Minibinder variants against cephalosporin-C deacetylase

Target, bacterial cephalosporin-C deacetylase: MPVRGNTVKGQIIRGAVDGPERLFYKDVYLDIYSLVEIVASLDLVDEEHLSSYGASQGGALALVAAALNPRIKQIVAIYPFLSDFLRVPEIGNTSEAYDELFRYFKFHDPFHETEDEIIQTLSYIDVKNMAHRIQGSVRMITGLADDVCYPITQFAIYNRLECTKEHHLMPEYEHEAMNVYVNDRVFNWLCGSKIDHPSLLEAFKDW

Starting binder: SLRVRSASGVRVERARLNSNRLILIVRREDGREYLVILVAYDGRPLEYDPSIESLSEAVSRNSGRIPLVLAARLR

In silico complex, binder last:
């Protein structure tokens, strides 16, 4: 079952049974680290205006990019994924985003004998455990009706941020596309003060 | 595509594509330029064919893949 947007099944559990060094997301985080280092080192780049942005998985990755490189100054994370994995078994299999985890237990470990090991392994990529490293300014958007990335797992990130932070809550929103008003607000955050011409961020509003 | 409101203030000046990254130079009407990188981790190559689509169309086609976006202002 796909998560909303362009999600591939199996990414969370991929490599988890083989230990933290085999996790798919570990390789993703390393790639992001390398990419940001390259971008920040370019002579033409103004490193005081490095930003990361994303929704769902991309929201998690935007936070991770900043946790791994303190030169990212502005972060916008929209209903970020990949946090508080310990909470997921407590809530149960109610979200398609975690179906692969529950399928692993159902078909390969029905007595949950590996649960502690799996959760400990996932803790290495759990965004809540990286939040304290972020030094930039974080603006986080959460739909309080989110039935894919539970709001409590998003609060787990937010509450561990030690940097300048704002949490923008949308009580009626699920895990869904933001309307034009919200997209305009995100644009203004990333581009600074109000400007004459809508921008670059309009290109990304389908996220 | 780059989603530009009806009074467009954004032009995509240049693009480069590799397997999981779409790299853009974007210029706004006020002259500010940005390096913008979309990065996808869903196991599928990003696609851009300038002979059959505009750069805006290529960005739109790839953006539903929930990418990370890095944006850096150019000096």
């Amino acid at each position: 079952m796909p998560v909303r947007g362009n999600t591939v099944k199996g990414q969370i559990i991929r490599g988890a049974v083989d230990g933290p060094e085999r996790l798919f997301y570990k390789d993703v985080y390393l790639d992001i680290y390398s990419l940001v280092e390259i971008v920040a080192s370019l002579d033409l780049v103004d490193e005081e205006h490095l930003s990361s942005y994303g929704a769902s998985q991309g929201g998690a990755l935007a936070l991770v990019a900043a946790a791994l490189n303190p030169r990212i100054k502005q972060i916008v994370a929209i209903y970020p994924f990949l946090s508080d994995f310990l909470r997921v078994p407590e809530i149960g299999n109610t979200s398609e985003a975690y179906d692969e985890l529950f399928r692993y237990f159902k078909f390969h470990d029905p007595f949950h004998e590996t649960e502690d090991e799996i959760i400990q392994t996932l803790s290495y990529i759990d965004v809540k455990n990286m939040a304290h490293r972020i030094q930039g300014s974080v603006r986080m958007i959460t739909g309080l009706a989110d039935d894919v990335c539970y709001p409590i797992t998003q609060f787990a990130i937010y509450n561990r941020l030690e940097c300048t932070k704002e949490h923008h809550l949308m009580p009626e929103y699920e895990h869904e596309a933001m309307n034009v008003y919200v997209n305009d607000r995100v644009f203004n955050w990333l581009c600074g003060s109000k400007i004459d011409h809508p921008s670059l961020l309009e290109a990304f509003k389908d996220w | 595509s780059l989603r530009v409101r009806s009074a467009s203030g954004v032009r995509v000046e240049r693009a480069r594509l590799n397997s999981n990254r779409l790299i853009l130079i974007v210029r706004r009407e006020d002259g500010r330029e940005y390096l913008v990188i979309l990065v996808a981790y869903d196991g599928r190559p990003l696609e851009y064919d300038p002979s059959i689509e505009s750069l805006s169309e290529a960005v739109s086609r790839n953006s539903g893949r929930i990418p990370l976006v890095l944006a850096a202002r150019l000096r």

All structures here are generated by a model, and all effects on binding are predicted from them rather than measured.

Q: A variant of the starting binder, the first incumbent, has valine in place of Leu38, glutamate in place of Arg44 and leucine in place of Ala71. Of the old residues, only Ala71 steadily contacts the target, pairing backbones with its Ser51. True or false: these mutations are predicted to favor binding.

A: False; predicted binding is about the same, and the incumbent stays. In a shifted pose, Leu71 reaches target Leu190, while binder Leu35 leaves target Val39. The gain and loss may offset each other.

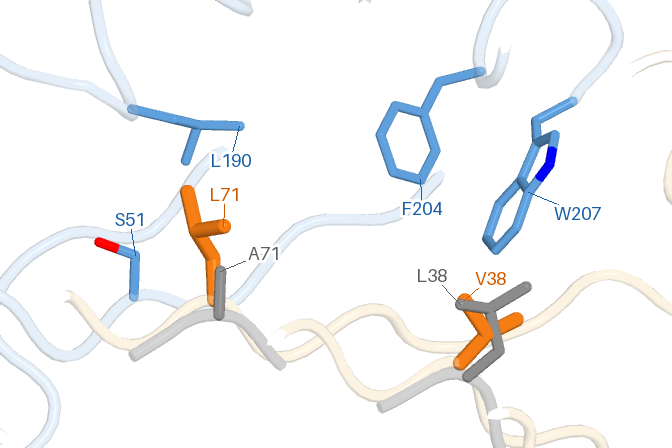
Leucine in place of Ala71 and valine in place of Leu38 (old side chains gray, new orange), with target Ser51, Leu190, Phe204 and Trp207 in blue. These views use one predicted model apiece and draw its polar contacts as dashes; only those that persist from model to model count as bonds in the text.

Q: Compare the incumbent with a variant carrying only isoleucine in place of Ala71, the backbone partner of target Ser51. Which is predicted to bind more tightly?

A: The variant, by far, and it becomes the incumbent. Ile71 keeps the pairing and rests against target Leu190. The pose shifts, bringing binder Leu55 and Ser56 onto target Phe187 and letting binder Arg28 hydrogen-bond to the backbone of target Cys191. Since leucine also reaches Leu190, isoleucine's advantage may lie in its beta-branched shape, which suits a strand.

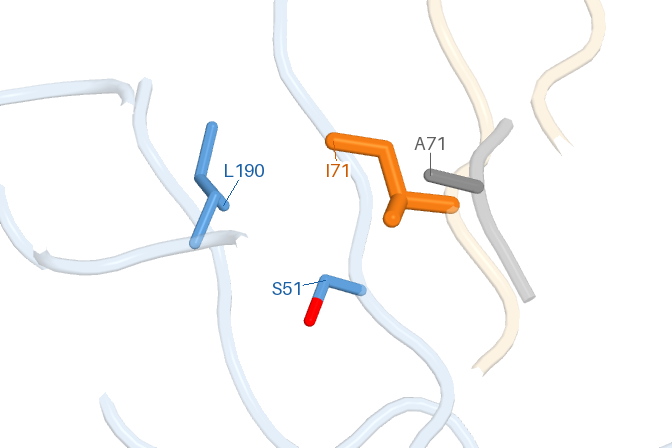
Isoleucine in place of Ala71, with target Ser51 and Leu190.

Q: Binder Asp42 lies in a loop and grazes target Val8. Is predicted binding worse or better with lysine in place of Asp42?

A: Neither; it is essentially unchanged, and the incumbent stays. Lys42 only brushes target Gln11 and Gln57, so the position is probably too peripheral for charge reversal to matter.

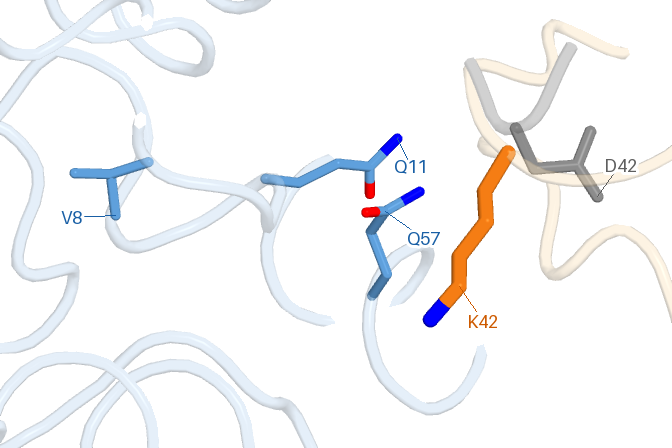
Lysine in place of Asp42, with target Val8, Gln11 and Gln57.

Q: A variant has valine in place of Leu2, histidine in place of Arg21 and lysine in place of Leu55. Leu2 has no steady contact, Arg21 forms a salt bridge with target Asp31, and Leu55, in the binder's helix, lies against target Phe187. Is the effect on predicted affinity enhancing, neutral or detrimental?

A: Strongly detrimental. His21 loses the bridge, Lys55 merely skims target Phe187 and Cys191, and other binder residues lose contact with that pair as the pose shifts. A charge beside this hydrophobic patch is plausibly costly, though no mutation is tested alone.

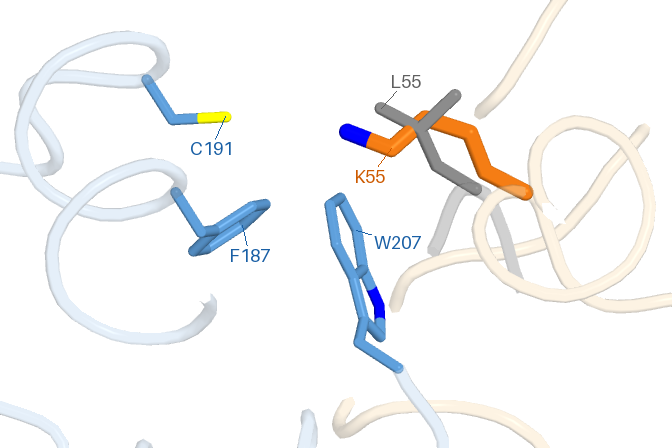
Lysine in place of Leu55, with target Phe187, Cys191 and Trp207.

Q: Binder Ser1 has no steady contact, and Ser56 touches target Phe187. Binder Arg73 pairs backbones with target Asp46 and His49, adding a salt bridge to the former and a hydrogen bond to the latter. Is predicted binding impaired by tyrosine in place of Ser1, phenylalanine in place of Ser56 and threonine in place of Arg73?

A: Yes, severely. The binder docks differently, with Phe56 on target Ala55 and Tyr1 grazing target Trp207. Thr73 retains the backbone pairing but not arginine's side-chain bonds. That loss, the bulk at position 56, or both may be responsible.

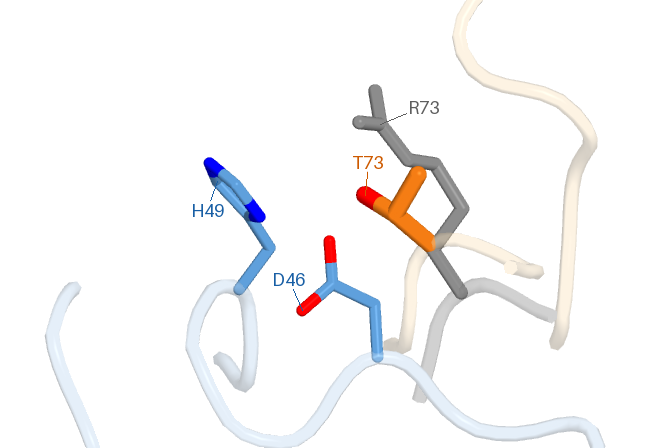
Threonine in place of Arg73, with target Asp46 and His49.

Q: A variant has phenylalanine in place of Tyr41, isoleucine in place of Arg44 and leucine in place of Arg73. Loop residue Tyr41 nestles among target Val28, Ile32 and Leu61 and hydrogen-bonds to target Gln11 and Asp31. Arg44 has no steady partner, while Arg73 holds target Asp46 and His49. In what direction, if any, does predicted binding move?

A: Downward. Phe41 keeps the hydrophobic contacts without the hydrogen bonds, Leu73 cannot form arginine's polar side-chain bonds, and Ile44 gains nothing. Binder Arg21 also loses target Asp31. The missing polar contacts probably share the blame.

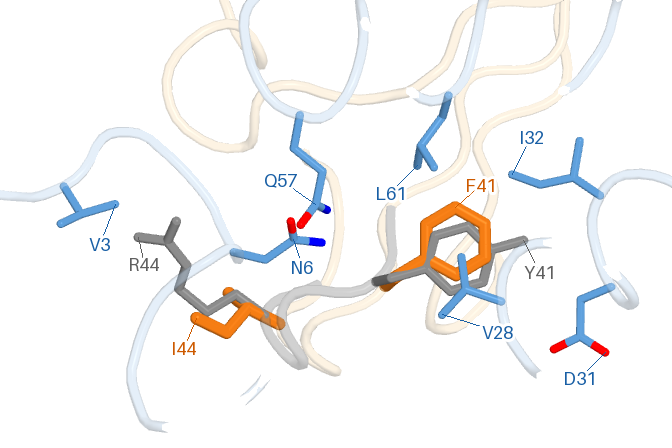
Phenylalanine in place of Tyr41 and isoleucine in place of Arg44, with target residues including Val28, Asp31, Ile32 and Leu61.

Q: Tyr34, on the binder's third strand, leans on target Cys191 and hydrogen-bonds to its backbone. True or false: relative to the incumbent, alanine in place of Tyr34 is expected to favor binding.

A: False; it is expected to disfavor binding greatly. Ala34 has no steady contact, the pose shifts, and binder Leu74 leaves target Leu44. The tyrosine likely anchors the binder at the end of a target helix, which a methyl group cannot reach.

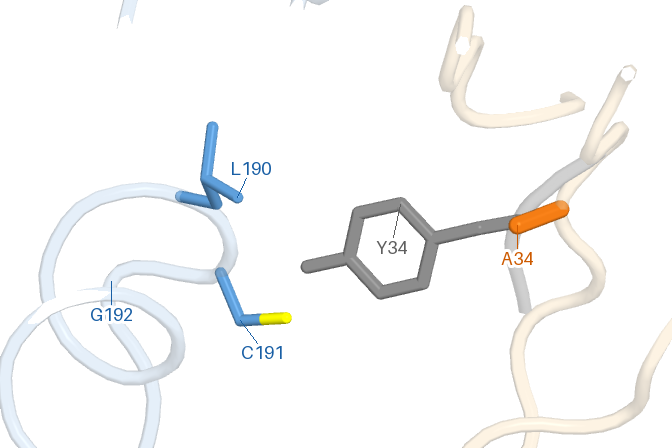
Alanine in place of Tyr34, with target Leu190, Cys191 and Gly192.

Q: A variant has phenylalanine in place of Tyr41, valine in place of Ile71 and glutamate in place of Ala72. Tyr41 sits by target Asp31 and Ile32, Ile71 meets target Ser51 and Leu190, and Ala72 touches target Val45. Which is predicted to bind more tightly, variant or incumbent?

A: The incumbent, by a wide margin. The variant cannot be placed reliably on the target, so contacts offer no explanation. A shorter side chain at 71, a charge at 72 and the missing hydroxyl at 41 are all possible causes.

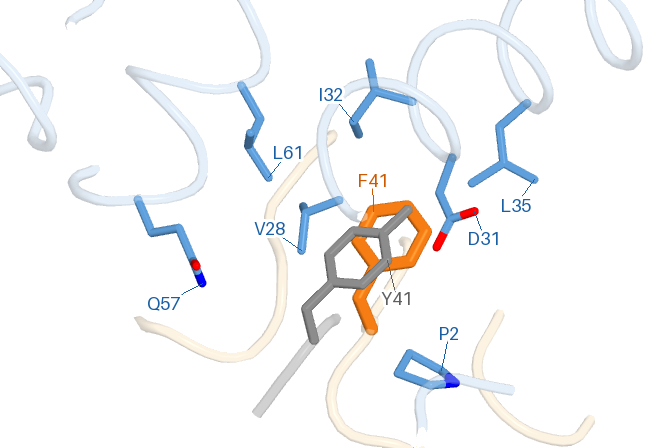
Phenylalanine in place of Tyr41, with target residues including Val28, Asp31, Ile32 and Leu61.

Q: Val59, in the binder's helix, rests on target Phe187. Is modelled binding worse or better with isoleucine in place of Val59?

A: Much worse. The pose shifts, Ile59 has no steady contact, and binder Leu55 and Ser56 also come off Phe187. Binder Arg28 loses its bond to target Cys191. The fit here may be too snug for an extra carbon.

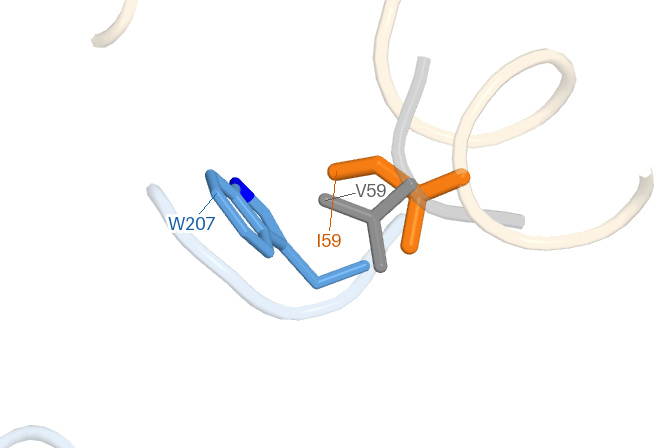
Isoleucine in place of Val59, with the old binder laid onto the new pose and target Trp207 drawn.

Q: A variant has phenylalanine in place of Arg73, alanine in place of Leu74 and tyrosine in place of Arg75. Arg73 holds target Asp46 and His49, Leu74 covers target Leu44 and Val45, and Arg75 hydrogen-bonds along the target backbone from Asp43 to Val45. Classify the effect on computed affinity: enhancing, neutral or detrimental?

A: Highly detrimental. In a different pose, Phe73 trades His49 and the salt bridge for contact with target Lys194, Ala74 scarcely reaches Leu44, and Tyr75 touches the target without hydrogen bonds. The new tail seems poorly matched to this acidic target loop.

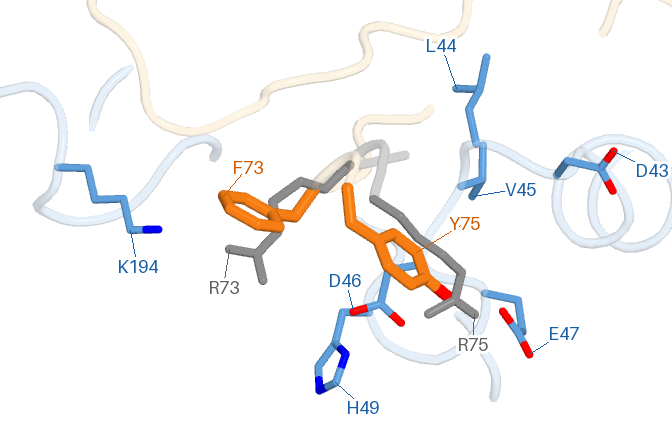
Phenylalanine in place of Arg73 and tyrosine in place of Arg75, with target Asp43 through Glu47, His49 and Lys194.

Q: Is predicted binding impaired by histidine in place of Arg75, the terminal residue that bonds to target Asp43, Leu44 and Val45?

A: Yes, impaired. His75 preserves most contacts, but the bond to the Asp43 backbone disappears and the pose changes. Arginine's reach and positive charge probably suit this loop better.

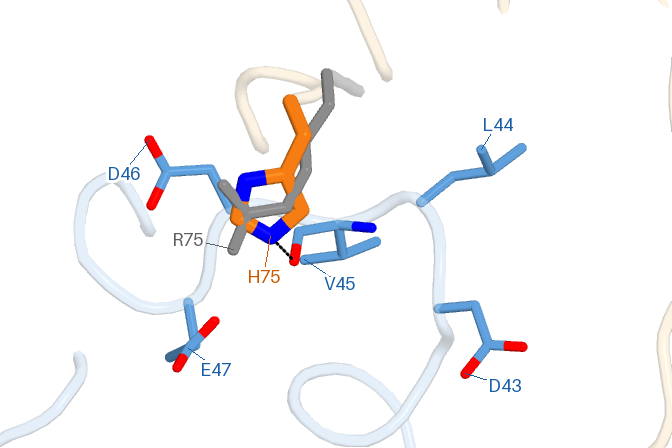
Histidine in place of Arg75, with target Asp43 through Glu47.

Q: A variant has valine in place of Ser6, tryptophan in place of Leu55 and asparagine in place of Arg73. Ser6 brushes target Asp184, Leu55 meets target Phe187, and Arg73 bonds to target Asp46 and His49. Which way, if any, does predicted binding move?

A: Downward. Trp55 spans target Phe187 and Cys191, but Val6 has no steady contact and Asn73 lacks arginine's side-chain bonds. The loss at 73 is a likely contributor, though it is not isolated here.

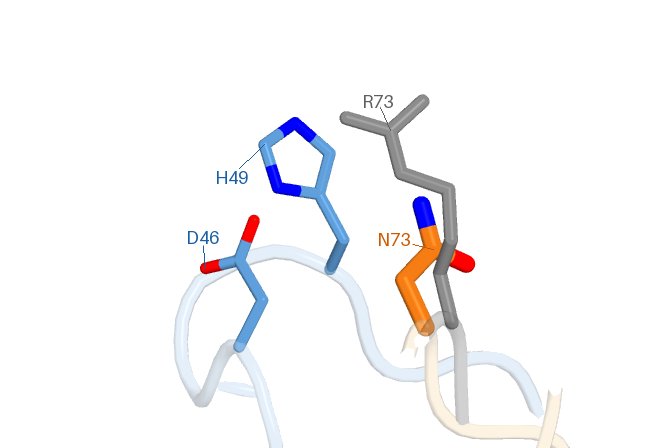
Asparagine in place of Arg73, with target Asp46 and His49.

Q: A variant has isoleucine in place of Val10, threonine in place of Asp42 and glutamate in place of Arg61. Val10, on the first strand, and Arg61, in the helix, lack steady contacts, while Asp42 grazes target Val8. True or false: these mutations are predicted to favor binding.

A: True, and all three pass into the new incumbent. Ile10 settles against target Phe187, Asn188 and Cys191, while Thr42 stays peripheral and Glu61 has no steady partner. Binder Ser56 gains target Asn183 and Asp184, and binder Val59 gains target Tyr53, although the bridge from binder Arg21 to target Asp31 is lost. Fuller coverage of the target helix plausibly explains the gain, but Ile10 cannot be given sole credit.

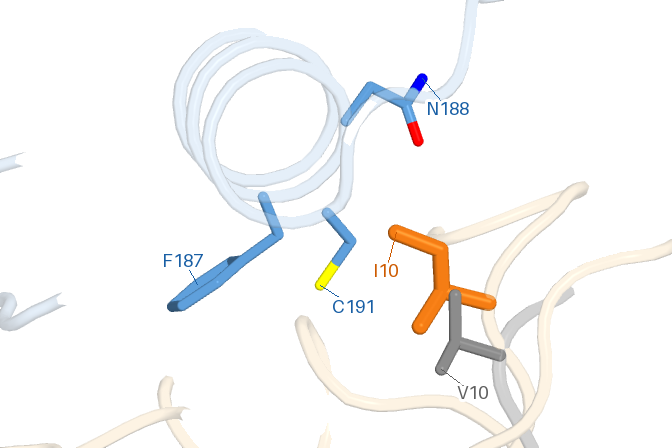
Isoleucine in place of Val10, with target Phe187, Asn188 and Cys191.

Q: A variant has tyrosine in place of Arg5 and phenylalanine in place of both Leu74 and Arg75. Arg5 has no steady contact, Leu74 covers target Leu44 and Val45, and Arg75 now adds a salt bridge with target Glu47 to its hydrogen bonds. Compare it with the incumbent: which is expected to bind more tightly?

A: The incumbent, by far. The variant docks differently, with Tyr5 on target Ile38 and both phenylalanines reaching target His197. These contacts apparently cannot make up for Arg75's lost bonds to target Asp43, Val45 and Glu47.

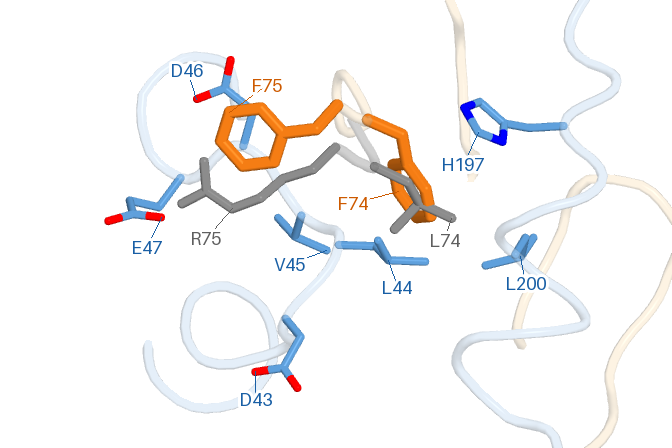
Phenylalanine in place of Leu74 and Arg75, with target Asp43 through Glu47, His197 and Leu200.

Q: Binder Arg73 engages target Asp46 and His49 through both backbone and side chain. Is predicted binding worse or better with threonine in place of Arg73 as the only mutation?

A: Far worse. The pose changes, and Thr73 keeps only backbone pairing with Asp46. The arginine matters in itself, probably because a short, neutral side chain cannot reproduce its salt bridge and hydrogen bond.

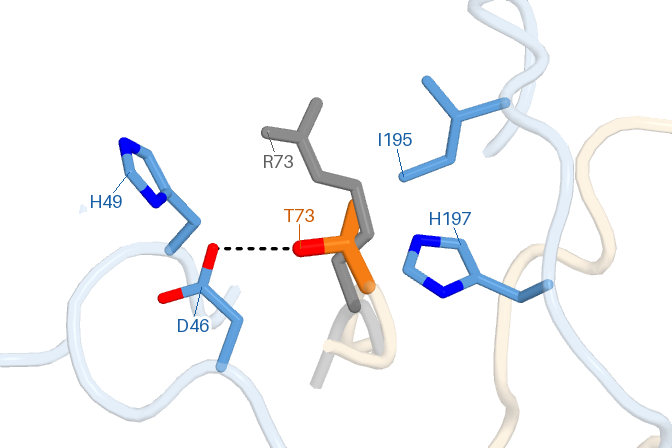
Threonine in place of Arg73, with target Asp46, His49, Ile195 and His197.

The best design overall carries Ile10, Thr42, Glu61 and Ile71, and it is predicted to bind far better than the start, with a confidently modelled interface. Its sequence is: SLRVRSASGIRVERARLNSNRLILIVRREDGREYLVILVAYTGRPLEYDPSIESLSEAVSENSGRIPLVLIARLR

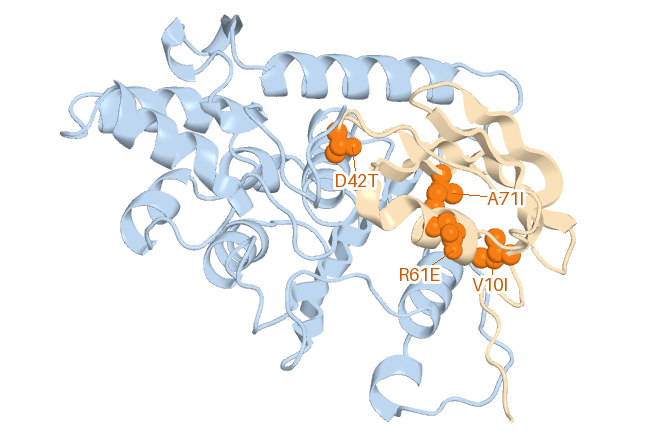
The final complex, with the target pale blue, the binder pale orange and side chains that differ from the start as orange spheres.

The predictions favor a binder whose fourth strand pairs with target Ser51 and Tyr53, with isoleucine at 71 against target Phe187 and Leu190. Binder Leu68 and Leu70 add hydrophobic contacts, though neither is varied. Around target Phe187 and Cys191, the favored set is aliphatic Ile10, Leu55 and Val59, plus the ring and hydroxyl of Tyr34. Binder Tyr41 offers similar chemistry near target Asp31, and the target's acidic loop is best met by arginines at 73 and 75 flanking Leu74.

Binder position 42 appears tolerant. The predictions argue against trimming Tyr34, enlarging Val59 or replacing either tail arginine. Less certainly, since the evidence comes from combined mutations, they also discourage a charge at 55 or 72 and removal of the hydroxyl at 41.